# Shaping an antibody Fv against D-aminoacyl-tRNA deacylase

The surface of D-aminoacyl-tRNA deacylase covered here spans helices, an adjoining loop and a stretch of strand, and it mixes charged side chains with nonpolar ones. The binder is an antibody Fv made of a heavy chain (HC) and a light chain (LC). All structures and binding effects described here are computed, and none has been measured.

Target sequence: MRAVVQRVSCASLTVEGHSGAQIGPGLTVLLAIAPGDGSRDIDWMVRKLLGLRIFEDDSGKMNASVVDIRGALLIVSQFTLYGDTSRGNRPGFSASAPYETAHEIYNQFVDRLRSSSPLVVQTGVFGRDMQVSLTNDGPVTMILDTP

Starting Fv: VH: QVQLQESGAELVRPGASVKLSCKASGYSSDYILINWVKQRPGQGLEWIGNISFEFVAGNYNQKFKDKATLTVDKSSNTAYIQLSSPTSEDSAVYYCTRYDETNAYWGQGTTLTVSA VL: DIQLTQSPALMSASPGEKVTMTCSASSSVEEVYWYQQKPRSSPKPWIYLPWGFLSGVPARFSGSGSGTSYSLTISSMEAEDAATYYCQQRTSEEYTFGGGTKLELK

Computed backbone of the complex, before any changes:
């Protein structure tokens, strides 16, 4: 399971031209599901996202989590995080899980994230064309891969 | 098997602080977010607030922020709701609940009666 | 915060009638969750949109909607369906309930 995590002051999402999710300060998470991802990978990623200390505390040090600042999370499915261009400019995606499997694991991830903390979690629509707008605050961007 | 066991019925005088409990069992994870819901006789459901065992943090319905205090004891897997300065308006059944993707788990409810 | 308005507050239906009740949100929600409650019982989870059916929910029940407008439908009323139905949203920080629709057997 791979995530690209951005610290944001705001983010919004439209689905095929229609208004969708909107958050203020928090995290935008682009998430890709790999073949064989399961409950262990979900638990690891949820714990990492909620505990990641990339927000500034009162002294200006990155020592606060999204929970500490009472931020929000925007979760967006992004299988192209597994894009492989090692053989040319046209990416291959064999490292990404099949659609039905990816959708199931994605839904389990979102549910686990929502049941693990009181924070607002908003999502896009899996498998749909989406436009994501965000203001990266920092900037701060992290790439997370489950072990 | 996930279970939420609430404390027994309480009868209190106005102004006497009261603390109700909800013991969670059948969990093997720190992923426990307990919600509290109030229902007065013949009335609808009101969400009071929630609290996370892992983060010891939660949200309140603004109506209840000065009435209810939610706490947890991780060592006993028990969530608590404390009601300050109870009045007859606080006489209700109080439920603890937990939600996941396909289900909602409800305690049996604790009846609180505030009488003179 | 997001307010849910259920309509009607009270309705009656004869056996075999189609029943539809609504849940309107003050701003867009991702989904609503429906509960059935009978007297002196805790609410039971009933319909989880989109497409979460709990074991034991009769096939005559269905839910639909998106955004700010949701409905619960009973295709053919049965006596056991007389109950109060609540909707809930969990999109915002406050997991608000609607005011309920009491469905009585006519």
């Amino acid at each position: 399971m791979r995530a690209v995590v951005q610290r944001v002051s705001c983010a919004s999402l439209t689905v095929e031209g229609h208004s969708g999710a909107q958050i203020g300060p928090g995290l935008t998470v682009l998430l890709a599901i790999a073949p064989g991802d399961g409950s262990r990978d979900i638990d690891w990623m949820v714990r990492k996202l909620l505990g990641l200390r990339i927000f500034e505390d009162d002294s200006g040090k990155m020592n606060a989590s999204v929970v500490d600042i009472r931020g929000a999370l925007l979760i967006v499915s992004q299988f192209t995080l597994y894009g492989d261009t090692s053989r040319g400019n046209r990416p291959g995606f064999s490292a990404s899980a099949p659609y039905e499997t990816a959708h199931e694991i994605y839904n389990q991830f979102v549910d686990r994230l929502r049941s693990s903390s009181p924070l607002v979690v908003q999502t896009g629509v899996f498998g749909r064309d989406m436009q994501v707008s965000l203001t990266n605050d920092g900037p701060v961007t992290m790439i997370l891969d489950t072990p | 098997q996930v279970q939420l066991q609430e404390s027994g019925a309480e009868l209190v005088r106005p102004g006497a602080s009261v603390k109700l409990s909800c013991k969670a069992s059948g969990y093997s994870s720190d992923y426990i977010l307990i919600n509290w819901v109030k229902q007065r006789p013949g009335q609808g459901l009101e969400w009071i607030g929630n609290i996370s065992f892992e983060f010891v943090a939660g949200n309140y319905n603004q109506k209840f922020k000065d009435k209810a205090t939610l706490t947890v004891d991780k060592s006993s897997n028990t969530a608590y709701i404390q009601l300050s300065s109870p009045t007859s308006e606080d006489s209700a059944v109080y439920y603890c609940t937990r939600y996941d993707e396909t289900n909602a788990y409800w305690g049996q409810g604790t009846t609180l009666t505030v009488s003179a | 915060d997001i307010q849910l308005t259920q309509s009607p507050a009270l309705m009656s239906a004869s056996p075999g009638e189609k029943v539809t009740m609504t849940c309107s949100a003050s701003s867009s929600v991702e989904e609503v969750y429906w509960y059935q409650q009978k007297p002196r019982s805790s609410p039971k989870p009933w319909i989880y949109l989109p497409w979460g059916f709990l074991s034991g929910v009769p096939a005559r029940f269905s839910g639909s909607g998106s955004g700010t407008s949701y409905s619960l439908t009973i295709s053919s009323m049965e006596a056991e369906d007389a109950a109060t139905y609540y909707c809930q949203q969990r999109t915002s920080e406050e997991y608000t309930f609607g005011g309920g629709t009491k469905l009585e057997l006519k």

Residues are numbered sequentially along each chain, without an antibody numbering scheme. Binder residues carry an HC or LC label, and unlabelled residues belong to the target. Each variant is made from the best design so far, called the reference, and compared with it. The first reference is the starting Fv, which has no reliable modelled placement on the target.

## The HC side of the interface

Introduced into this binder, HC S29F in CDR-H1 is a predicted improvement for binding. With serine here the model cannot settle on a complex, whereas the phenylalanine rests against R112 on a target helix. Arginine offers a hydrocarbon stem and a flat charged head, both suitable partners for an aromatic ring, so the larger side chain probably supplies an anchor. This variant becomes the reference.

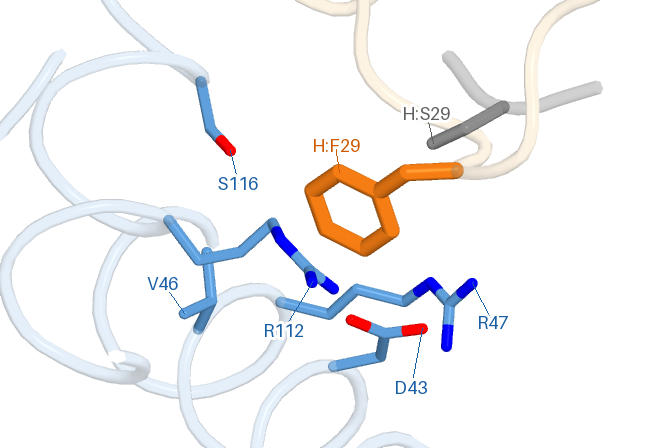
HC S29F near target D43, V46, R47 and R112, with the old side chain in gray, the new one in orange and target residues in blue. These views use one predicted model apiece and draw its polar contacts as dashes; the text follows the consensus of the predictions, so the two can differ.

The HC G58A variant, in CDR-H2, is predicted to bind the target far worse. The glycine hydrogen-bonds to R70 through its backbone, and with alanine the complex is no longer dependably placed. Alanine has the same backbone groups, so the likelier problem is that its methyl lacks room or disfavours a conformation open to glycine. The glycine stays.

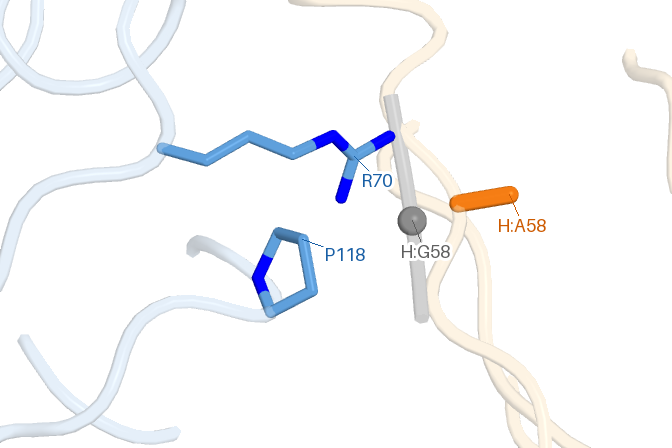
HC G58A with target R70 and P118.

With HC F55Q in place, also in CDR-H2, the target is expected to be engaged far worse than by the reference. The phenylalanine lies on L50 and V67, while the glutamine variant finds no clear binding mode. A polar amide is presumably a poor cover for these aliphatic side chains, and the mutation is dropped.

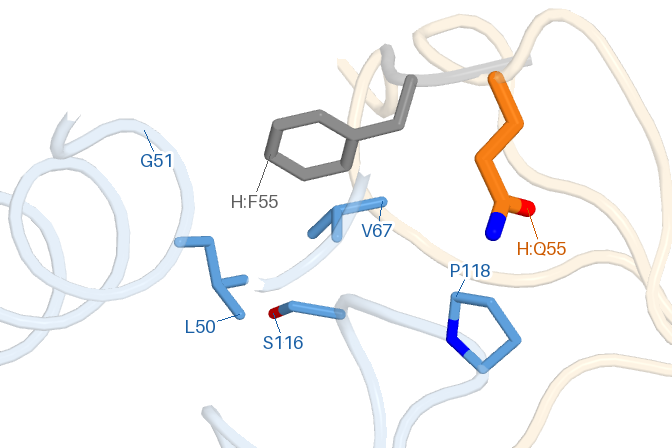
HC F55Q laid onto the earlier design's pose, near target L50, V67, S116 and P118.

## The target's P118 loop and nearby helices

Under the LC S92D variant, in CDR-L3, interaction with the target is predicted to be strongly disfavoured. The serine only grazes V120, and aspartate leaves the whole complex uncertain. Extra bulk and a negative charge may both be awkward beside this nonpolar loop residue. The reference is unchanged.

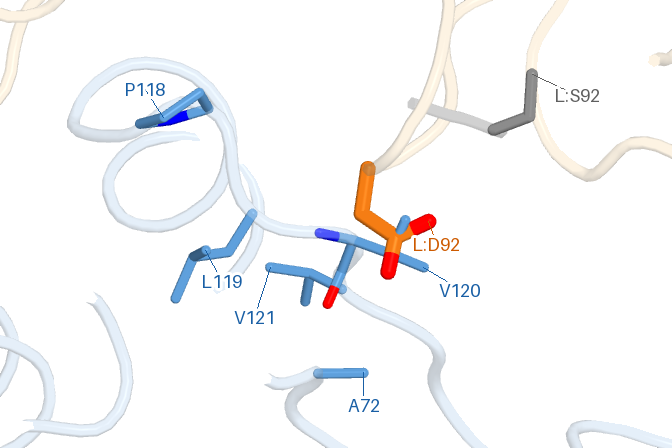
LC S92D laid onto the earlier design's pose, near target P118, L119, V120 and V121.

Binding-wise, the HC F29Q variant is impaired in the prediction. The ring's contact with R112 gives way to a complex that cannot be placed with assurance. Glutamine is fairly long and can hydrogen-bond, but it apparently cannot stand in for a broad nonpolar face, so CDR-H1 keeps its phenylalanine.

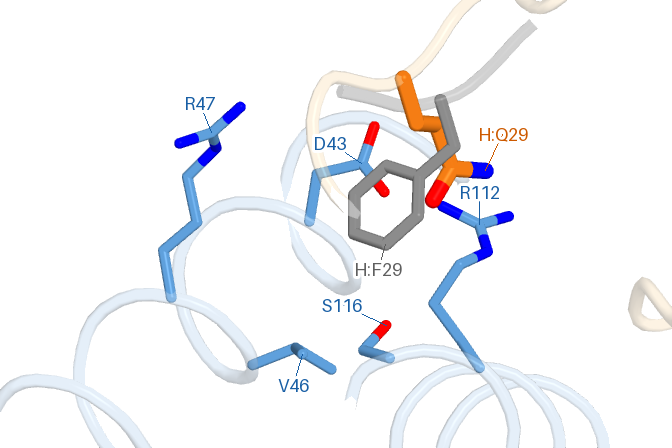
HC F29Q with target D43, V46, R47 and R112.

Introduced into CDR-H2, HC G58L is a large predicted setback for binding. The reference has its backbone hydrogen bond to R70, but the leucine variant has no well-defined position on the target. Since a small and a large nonpolar side chain fare alike, the absence of a side chain seems to be what matters. Glycine is again retained.

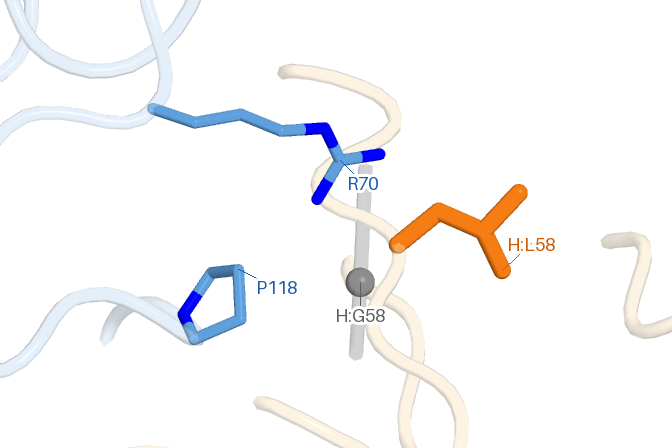
HC G58L laid onto the earlier design's pose, with target R70 and P118.

The HC N50I variant, at the start of CDR-H2, binds the target far worse in the model. The asparagine has only marginal contact with P118, yet isoleucine leaves the docking unresolved. That contact does not explain so large an effect, though the asparagine may help support the binder's own loops. It is kept.

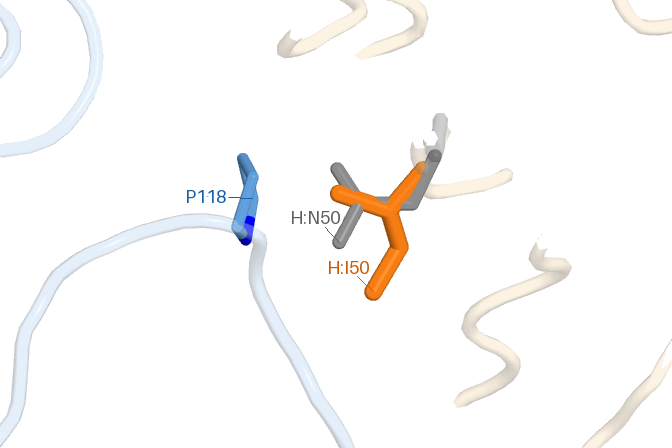
HC N50I laid onto the earlier design's pose, with target P118.

With LC S92G in place, the target is predicted to be engaged better than by the reference. The light touch on V120 disappears and the glycine makes no lasting target contact, but elsewhere HC F29 now also leans on R47. Taken with the aspartate result, this suggests that minimal bulk or added flexibility in CDR-L3 lets the Fv seat itself better. The variant becomes the reference.

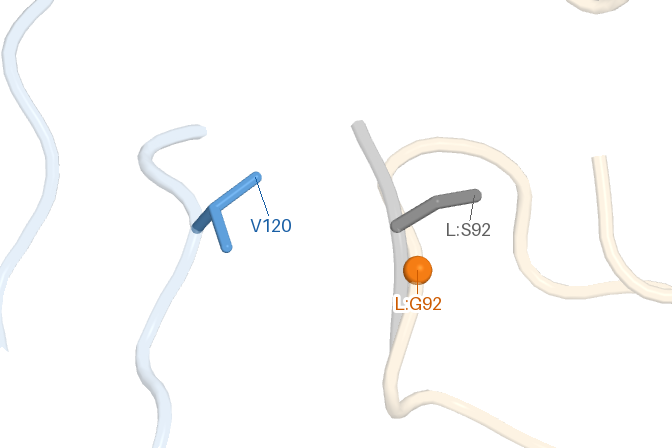
LC S92G with target V120.

Under the HC L33I variant, in CDR-H1, the modelled interaction is strongly disfavoured. Leucine nestles against S115, S117 and P118, where a target helix runs into the loop, while the isoleucine variant has no trustworthy placement. The two residues are equal in size and similarly hydrophobic, which points to shape: isoleucine branches closer to the backbone. Leucine stays.

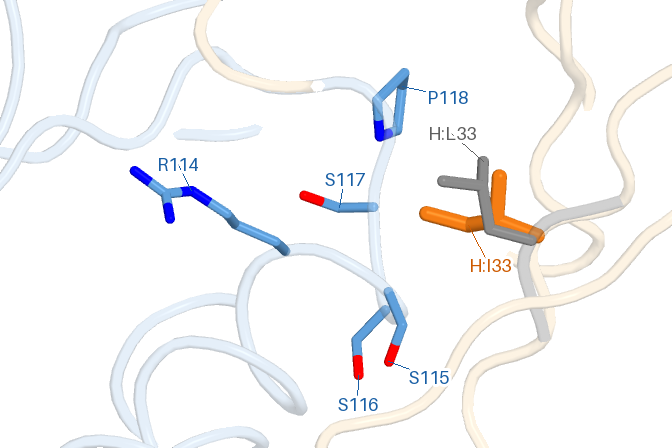
HC L33I laid onto the earlier design's pose, along target R114 to P118.

## The target's charged helices

Binding-wise, the LC Y95N variant in CDR-L3 is predicted to be essentially unchanged. The tyrosine merely brushes R114 and the asparagine has no persistent target contact, while LC Y48 picks up a hydrogen bond to D111. The ring evidently contributes little, or the new bond offsets its loss. The mutation is not carried forward.

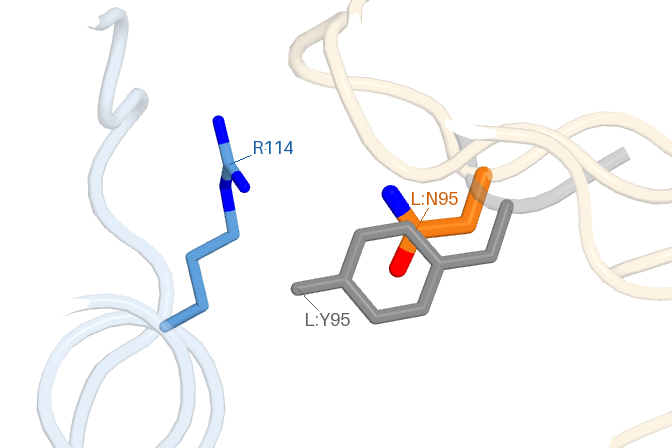
LC Y95N with target R114.

Introduced into CDR-H1, HC Y31R is a major setback for predicted binding. The tyrosine fits against R47, L50 and S116, and with arginine the model loses a definite complex. The mutation removes a ring from a partly nonpolar site and brings positive charge near R47, either of which could be costly. Tyrosine is retained.

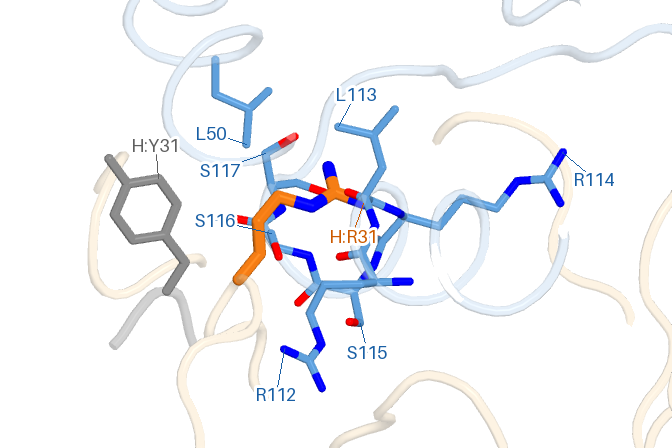
HC Y31R laid onto the earlier design's pose, near target L50 and R112 to S117.

The HC E101Q variant, in CDR-H3, is expected to bind the target far worse. The glutamate lies along Q108 and D111 and forms a salt bridge with R112, whereas the glutamine variant cannot be reliably positioned. Glutamine keeps nearly the same shape without the charge, so the attraction to R112 is probably what this reference depends on. The glutamate stays.

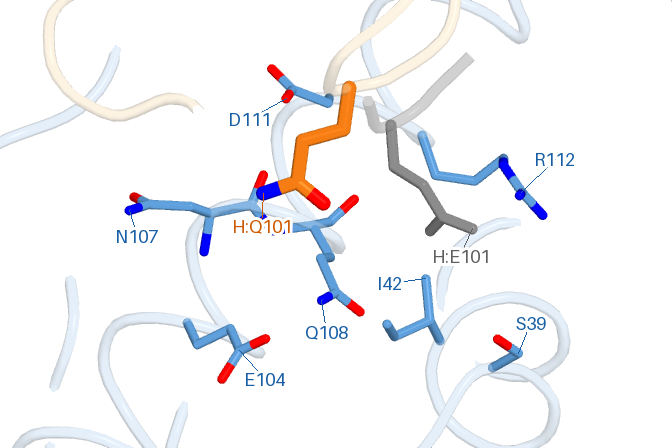
HC E101Q laid onto the earlier design's pose, near target N107, Q108, D111 and R112.

With HC F29N in place, the target is engaged worse than by the reference, according to the prediction. By now the phenylalanine in CDR-H1 contacts D43, V46, R47 and R112, bridging separate helices, but asparagine only skims D43 and R47. Like serine and glutamine, it seems to lack the nonpolar area to fill this site, and it is not adopted.

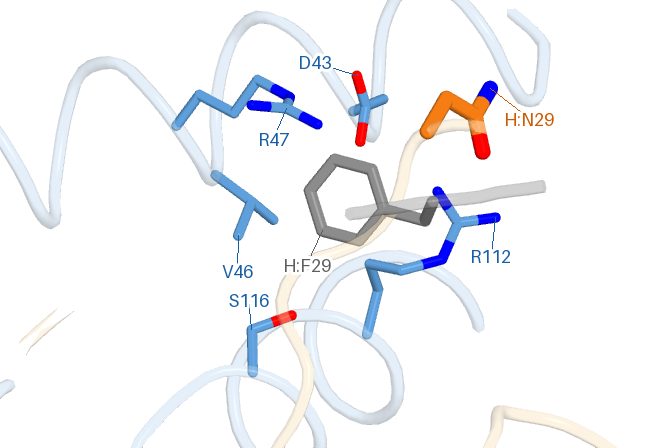
HC F29N with target D43, V46, R47 and R112.

Under the LC R90G variant, in CDR-L3, interaction with the target is computed to be heavily disfavoured. The arginine has no consistent target contact in this reference, yet glycine leaves the binding mode in doubt. The contacts give no explanation, although a loss of loop support is possible. Arginine is kept.

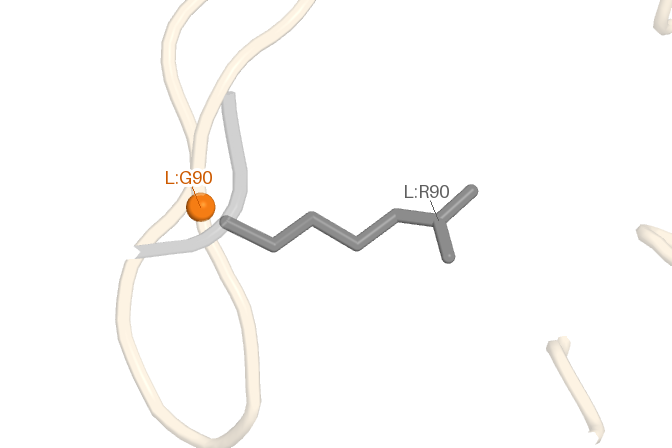
LC R90G laid onto the earlier design's pose, with no target residue close enough to be drawn.

## The target's loops and strand

Binding-wise, the HC A57F variant in CDR-H2 is greatly improved in the prediction. Alanine hardly reaches R70 and P118, while phenylalanine sits against both and against V67. The ring plausibly fills an underused space lined by valine, proline and the arginine's stem.

Other contacts shift too. HC S52 meets P118, the HC Y99 backbone hydrogen-bonds to S115, and HC D100 forms a salt bridge with R112. R70 loses its hydrogen bonds to HC N59 and the HC G58 backbone, so those bonds appear dispensable once the ring is present. This variant becomes the reference.

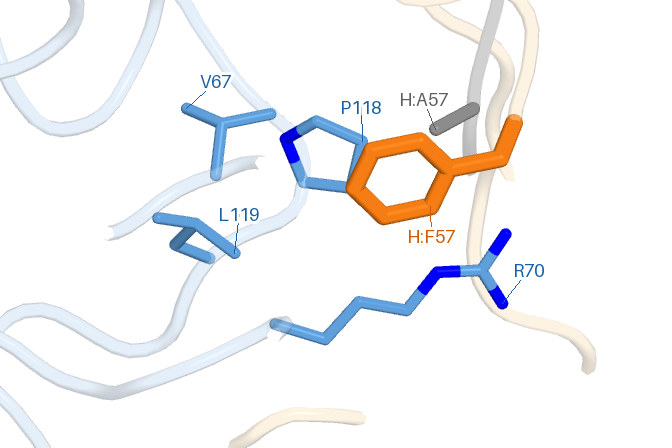
HC A57F with target V67, R70, P118 and L119.

Introduced into CDR-L1, LC E30D is an improvement for predicted binding. The shorter acid keeps the salt bridge with R114, the contact with T123 and the hydrogen bond to the T123 backbone. It gives up Q122 and the other hydrogen bond to T123.

Nearby, LC E31 now rests on R114 and forms a salt bridge with it, and LC R90 hydrogen-bonds to S115, while the HC Y99 bond to S115 is lost. Shortening the side chain may let the LC settle closer around R114. The variant becomes the reference.

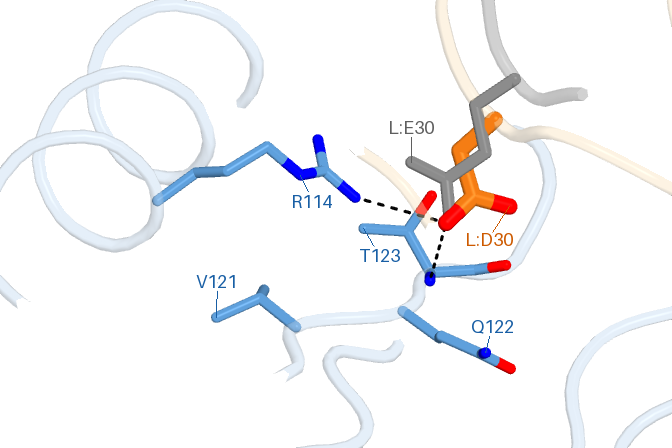
LC E30D with target R114, V121, Q122 and T123.

The HC L33I variant, made again on this newer reference, is predicted to bind the target far worse. Leucine still lies against S115, S117 and P118, and isoleucine again leaves the complex without a settled arrangement. The apparent need for leucine's shape persists despite the changes around it, so the mutation is discarded.

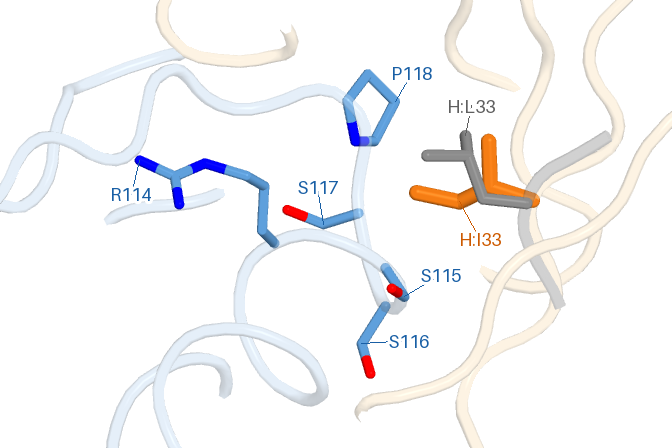
HC L33I laid onto the earlier design's pose, beside target S115, S117 and P118.

## What this target wants from a binder

The best design overall carries HC S29F, HC A57F, LC E30D and LC S92G. It is predicted to bind far better than the starting Fv, and its interface is modelled with confidence.

Final Fv: VH: QVQLQESGAELVRPGASVKLSCKASGYSFDYILINWVKQRPGQGLEWIGNISFEFVFGNYNQKFKDKATLTVDKSSNTAYIQLSSPTSEDSAVYYCTRYDETNAYWGQGTTLTVSA VL: DIQLTQSPALMSASPGEKVTMTCSASSSVDEVYWYQQKPRSSPKPWIYLPWGFLSGVPARFSGSGSGTSYSLTISSMEAEDAATYYCQQRTGEEYTFGGGTKLELK

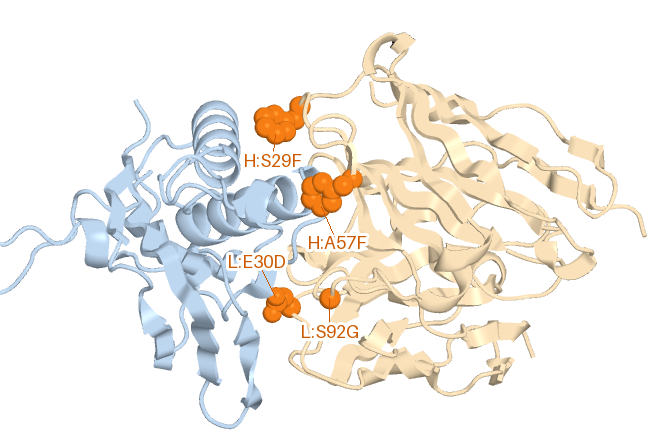
The whole final complex, with the target in pale blue, the binder in pale orange and the side chains that differ from the start as orange spheres.

The predictions favour aromatic side chains across the HC side. HC F29 sits among D43, V46, R47 and R112, and HC Y31 covers R47, L50 and S116. HC F55 and HC F57 share the patch running from L50 and V67 to the P118 loop, where HC L33 is preferred to its isomer.

They also favour acids facing the target's arginines: HC D30 at R47, HC D100 at R112, and LC D30 and LC E31 at R114. Of these, only LC position 30 was varied, and the shorter acid fared better. HC E101 is worth keeping for its earlier sensitivity, although it is not among the final contacts. LC R90 ends up supplying the opposite charge to D111 and also engages R114 and S115.

Glycine is favoured at HC 58 and LC 92, while LC 95 tolerates asparagine. The changes to avoid, by these predictions, are polar or positive replacements for the contacting HC rings, added bulk at the glycine positions, and the assumption that a residue with little target contact, such as HC N50, is free to change.